Sequence changes in a minibinder against an interleukin-20-like protein

The target is an interleukin-20-like protein from Chondrichthyes: MRLLNDATFRSIPAEESCCFLNHLLRFYVENVFKHYTPTSDLIKRKTSSLANSFLSVKRDLRQCHAQRKCNCGEQSRAQIKKIQNAFEMLDQRAATVKAYSEVDILIRWMHGFQRN

The starting minibinder is: MLSKEQKEAMKEIKELLRELLDALEKTPEGSEDSDIIFDLITVLIMIFMILAVGMFSGGSGLSAAAFKKLYKALQELKKITKEILKKVKKKKK

All structures and effects described here come from computation, and none has been measured experimentally.

Changing the binder from F to Y at position 38 and V to E at position 53 makes predicted binding weaker. In the starting design, both sit on helix 2, where F38 lies against target Y36, R93, T96 and Y100, and V53 against target V57 and L61. The mutant cannot be placed reliably on the target. A carboxylate facing two aliphatic residues is a plausible cause, although the added hydroxyl may also matter. The starting design remains the parent sequence.

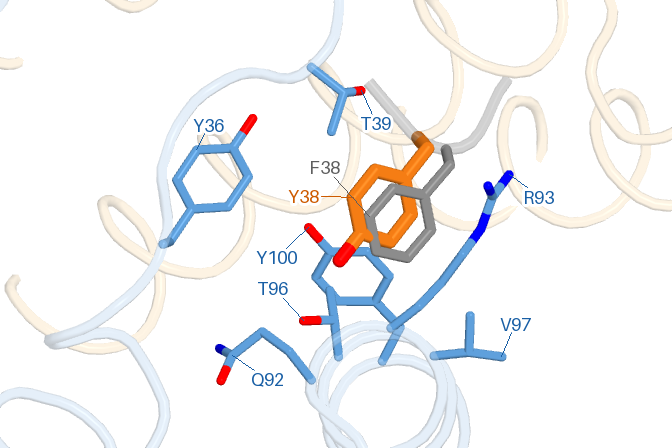
F to Y at position 38 near target Y36, R93 and Y100, with the old side chain gray, the new one orange and target residues blue. In every panel, a dashed line is a polar contact in that particular model; the discussion ignores those that don't recur across predictions.

With F to I at position 38 and D to A at position 39, binding is expected to stay level with the parent sequence. Binder I38 reaches only target R93, and A39 gives up the hydrogen bonds to the target loop at Y36, T39 and S40. New contacts from binder L24 and L77 to target V97 and T47, respectively, may offset these losses. Neither change is kept.

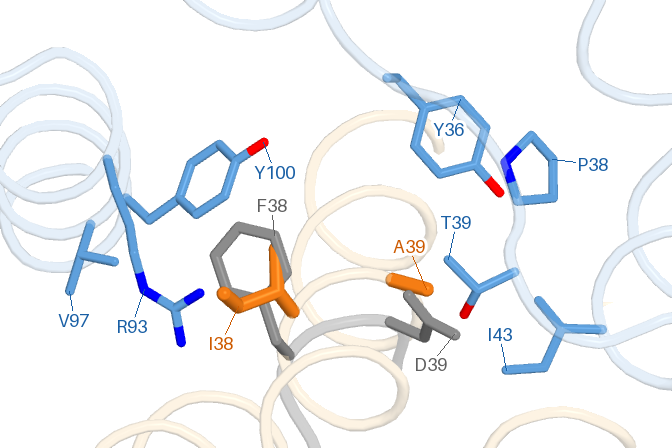
D to A at position 39 and F to I at position 38, with target Y36, T39, R93 and Y100.

The pairing of T to I at position 42 and F to L at position 48 has essentially no predicted effect and is set aside. Lacking a hydroxyl, binder I42 loses the hydrogen bond to target Y100 but still touches Y36. The smaller binder L48 keeps target I107 and loses V103. Neither lost interaction appears essential in this background.

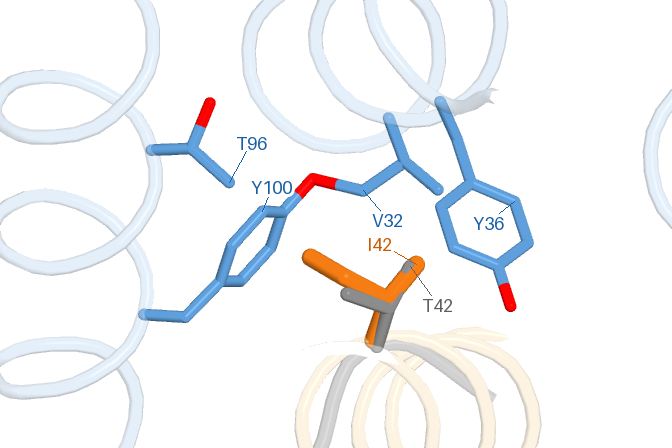
T to I at position 42, with target V32, Y36, T96 and Y100.

The mutant with M to K at position 55 and I to V at position 80 is predicted to perform on par with the parent sequence. Binder M55 rests on target M110 and H111, whereas K55 instead forms a backbone hydrogen bond with target Q114, possibly an even trade. On helix 3, the shorter V80 still reaches target L42. The parent sequence is unchanged.

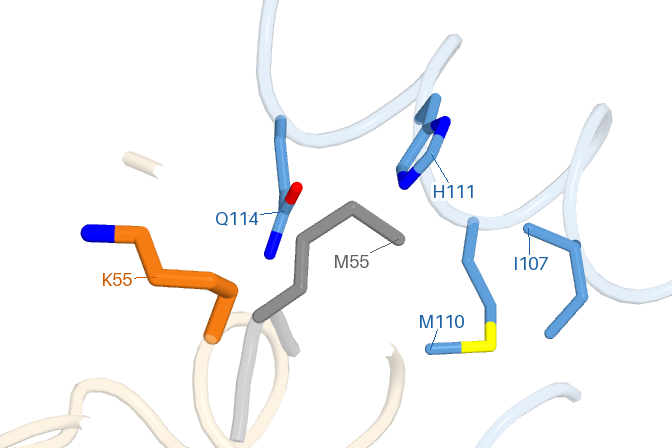
M to K at position 55, with target M110, H111 and Q114.

For F to Q at position 38, I to V at position 45 and I to Q at position 50, computed binding strength seems level with the parent sequence. Binder Q38 makes no stable contact, V45 keeps target F33 and Y100 but loses V103, and Q50 exchanges target F54 for S53 while retaining V57. The interface apparently tolerates less hydrophobic bulk at these sites, but the changes are not adopted.

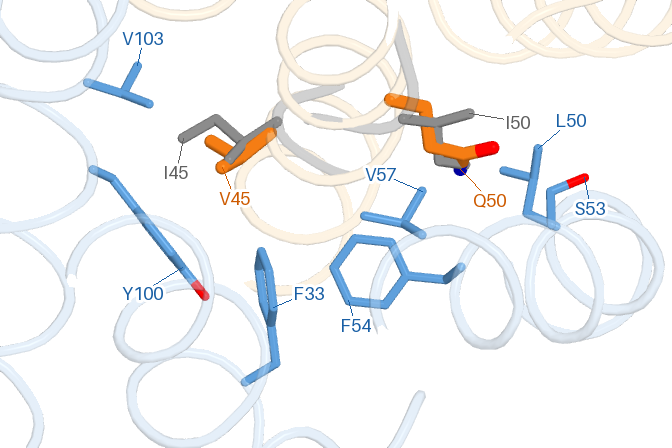
I to Q at position 50 and I to V at position 45, with target F33, F54, V57 and Y100.

Changing F to K at position 48 and I to F at position 50 leaves the modelled hold on the target neither tighter nor looser. Binder K48 loses target V103, stays against I107 and forms a salt bridge with D104. The F50 ring adds target L50 and S53 to the existing contacts with F54 and V57. The contacts do not explain why these additions bring no gain, and the parent sequence stands.

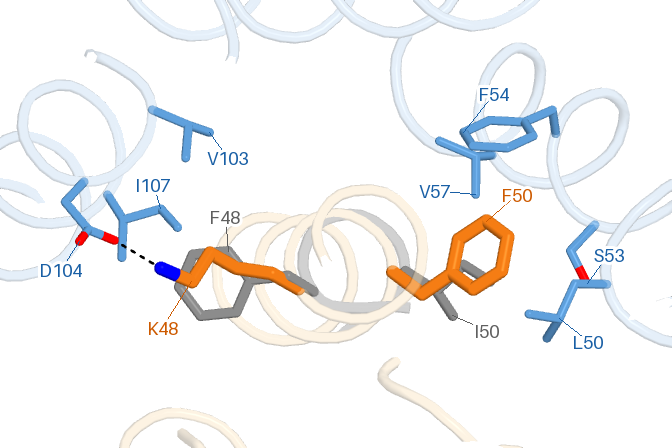
I to F at position 50 and F to K at position 48, with target F54, V57, D104 and I107.

Together, L to F at position 17, F to I at position 38 and E to P at position 76 make predicted binding weaker, and all are dropped. No dependable bound arrangement emerges. In the parent sequence, L17 has no lasting target contact, while E76 forms a salt bridge with target K46. Since I38 was tolerated earlier, a likely cause is proline removing that charge and distorting helix 3, though F17 could also disturb the fold.

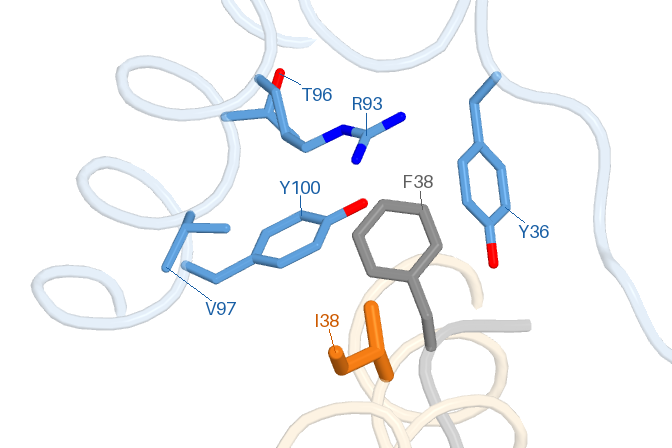
F to I at position 38, with target Y36, R93, T96 and Y100.

With M to P at position 1 and D to E at position 39, binding is expected to increase greatly, and this mutant becomes the parent sequence. Position 1 has no stable target contact in either form. Binder E39 preserves the hydrogen bonds to target Y36 and T39 and to the backbone of T39 and S40. Elsewhere, binder L24, M46 and M49 gain target V97, Y36 and V29, respectively. The extra methylene may let the carboxylate hold the loop while the helices settle more favorably, but neither change is tested alone.

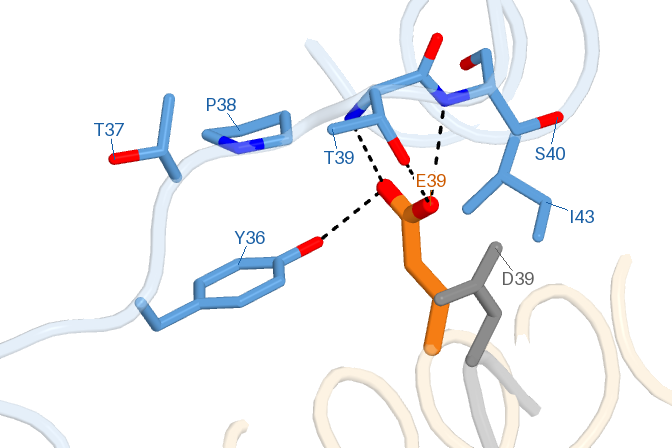
D to E at position 39, with target Y36, P38, T39, S40 and I43.

The combination of S to D at position 34, I to V at position 36 and A to D at position 73 is predicted to be unfavorable and is discarded. Binder D34 replaces serine's hydrogen bonds to target R93 with a salt bridge, but binder D35 loses its own bridge to that arginine. Position 36 still only grazes target I43. Binder D73 loses alanine's contact with target L50, suggesting that a charge suits this nonpolar spot poorly.

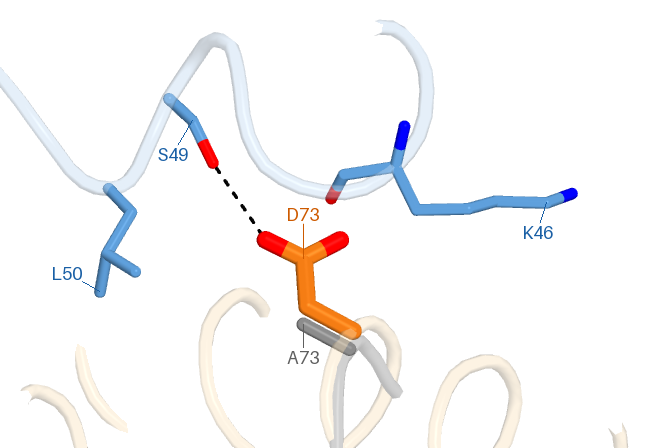
A to D at position 73, with target K46, S49 and L50.

The mutant with M to L at position 46, M to K at position 49 and F to D at position 56 is predicted to perform far worse than the parent sequence, which is retained. Its placement on the target is uncertain. Before the changes, binder M46 meets target F33, Y36 and F54, M49 meets target L25, Y28, V29 and L106, and F56 covers a patch including target L21, L25, L61 and M110. Burying charges on these largely hydrophobic surfaces probably carries a heavy desolvation cost.

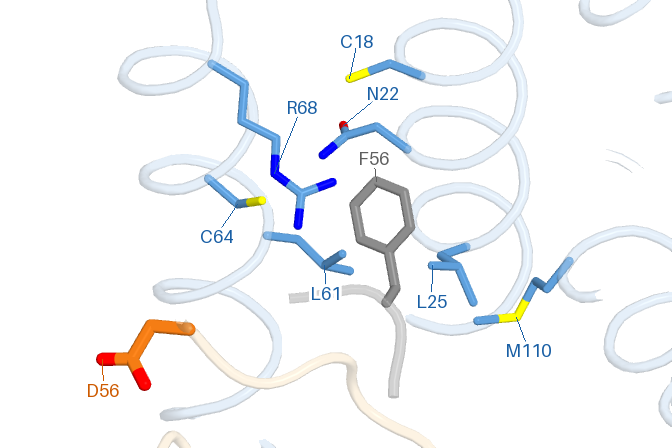
F to D at position 56, overlaid on the pose of the parent sequence, with target L25, L61, C64 and M110.

For M to E at position 46 and M to L at position 49, computed binding strength seems far lower than for the parent sequence. Binder E46 loses target Y36 and lies against F33 and F54, which offer no countercharge. The branched L49 touches target Y28 and F33 but no longer reaches L25, V29 or L106. Buried charge, reduced reach or both may be responsible, and neither change is kept.

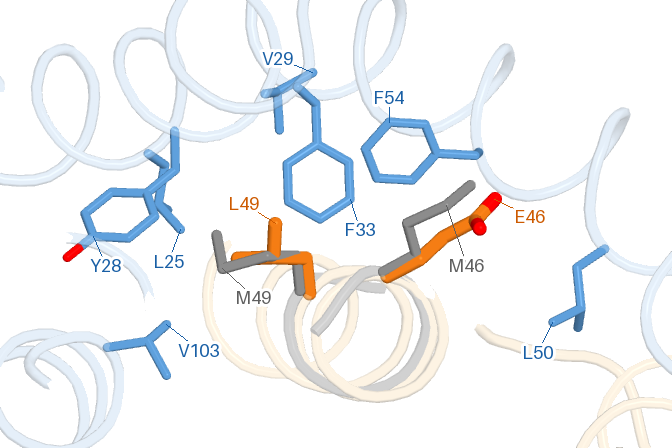
M to L at position 49 and M to E at position 46, with target Y28, V29, F33 and F54.

Changing F to K at position 48 and M to E at position 55 tightens the modelled hold, and both changes enter the parent sequence. Binder K48 keeps the contacts with target V103 and I107 and adds a salt bridge to D104, a fitting use of lysine's aliphatic stem and charged tip. Binder E55 loses target I107, stays on M110, and gains a hydrogen bond to H111 and a backbone one to Q114. K48 made the same bridge earlier without a net gain, so the benefit may depend on E55 or on the different background.

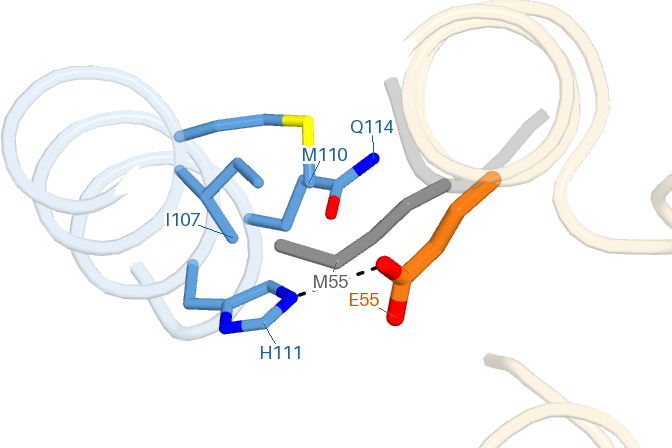
M to E at position 55, with target I107, M110, H111 and Q114.

Changing I to R at position 36 and E to F at position 55 makes predicted binding weaker, so the parent sequence stays. Binder R36 touches target S40, where isoleucine only brushed I43. Binder F55 lies against target H111 and Q114 but loses M110 and the hydrogen bond to H111. This site may prefer a polar partner, although the arginine could share the blame.

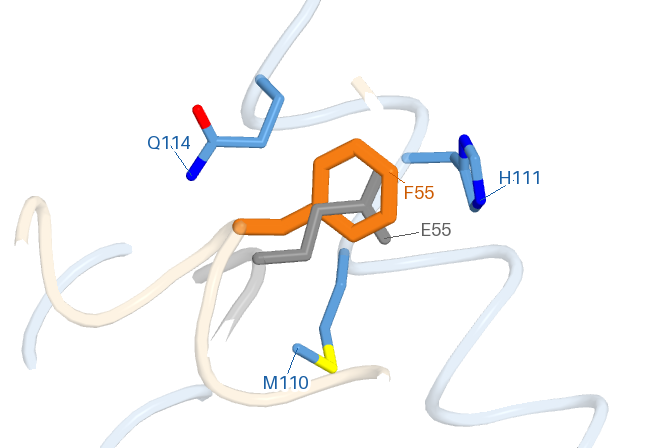
E to F at position 55, with target M110, H111 and Q114.

With I to W at position 45 and L to I at position 70, binding is expected to decrease, and neither change is carried forward. Binder W45 keeps target Y100 and trades F33 for Y28, V32 and V103, while I70 nearly loses target L50. Binder E39 also loses its hydrogen bond to target Y36, which suggests that the bulky indole displaces neighboring parts of the interface.

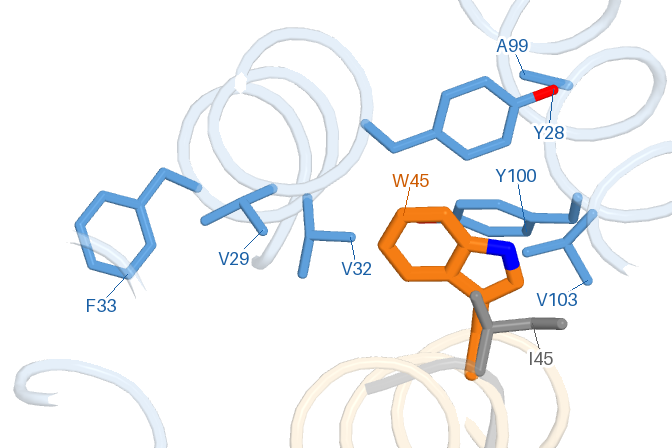
I to W at position 45, with target Y28, V32, F33 and Y100.

The pairing of T to I at position 42 and V to I at position 53 is computed to be unfavorable and is not adopted. Binder I42 loses target F33 and the hydrogen bond to Y100, while I53 adds target L25 to V57 and L61. Binder S34, D35 and F38 all lose interactions with target R93, hinting at a shifted helix. Because I42 was tolerated before, the cost may arise from I53 or the altered background.

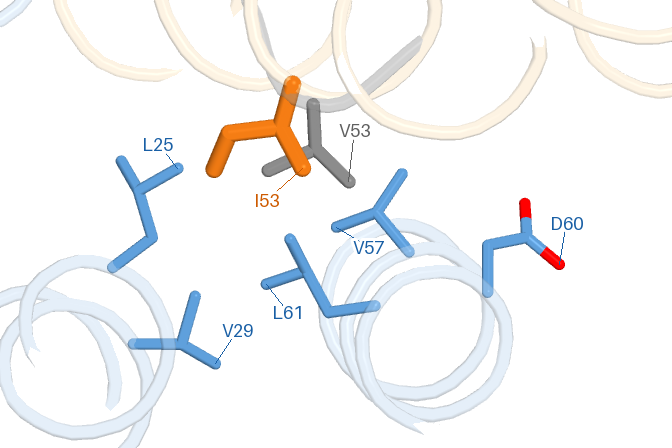
V to I at position 53, with target L25, V57 and L61.

The mutant with I to F at position 36, L to I at position 51 and S to V at position 57 is predicted to perform better than the parent sequence and replaces it. Binder F36 rests on target S40 and I43, where isoleucine made only glancing contact. Binder V57 keeps target C64 and adds D60 and a backbone hydrogen bond to R68. Position 51 makes no lasting contact either way, so fuller packing toward both ends of helix 2 is a plausible explanation, though no change is isolated.

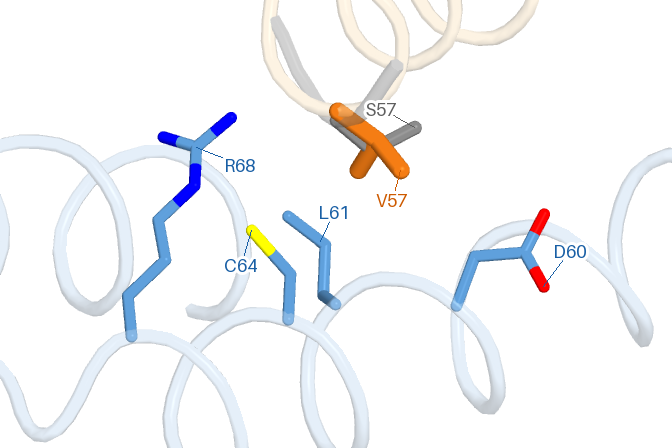
S to V at position 57, with target D60, L61, C64 and R68.

The best design overall, predicted to bind far better than the start, carries P1, F36, E39, K48, I51, E55 and V57: PLSKEQKEAMKEIKELLRELLDALEKTPEGSEDSDFIFELITVLIMIKMIIAVGEFVGGSGLSAAAFKKLYKALQELKKITKEILKKVKKKKK

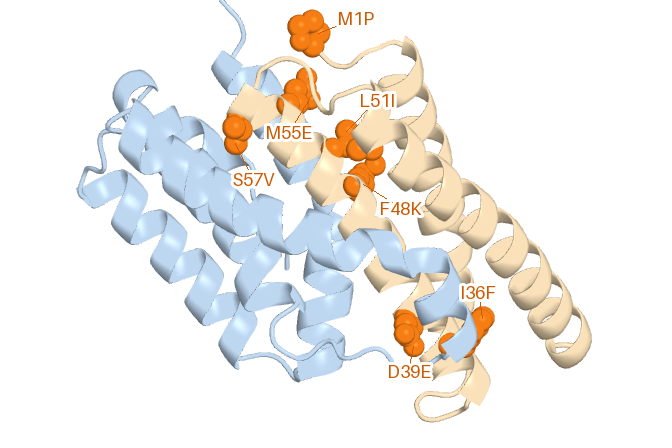
The whole final complex, with the target pale blue, the binder pale orange and side chains that differ from the start as orange spheres.

Against this target, the predictions favor an interface carried by binder helix 2, with a hydrophobic center and polar anchors around it. The center pairs flexible M46 and M49 with target Y28, F33 and F54, flanked by compact aliphatic residues at 45 and 53 and aromatic F56. The favored anchors are E39 for the target loop from Y36 to S40, K48 for target D104, E55 for target H111, and S34 and D35 for target R93. Nonpolar F36 and V57 extend the binder's packing, while positions 38 and 50 tolerate some variety.

The predictions disfavor mutants with charges at binder positions 46, 49, 53, 56 or 73, large aromatics at 45 or 55, or proline within helix 3. Each preference is inferred from changes made in combination, and added contacts alone do not ensure a predicted gain.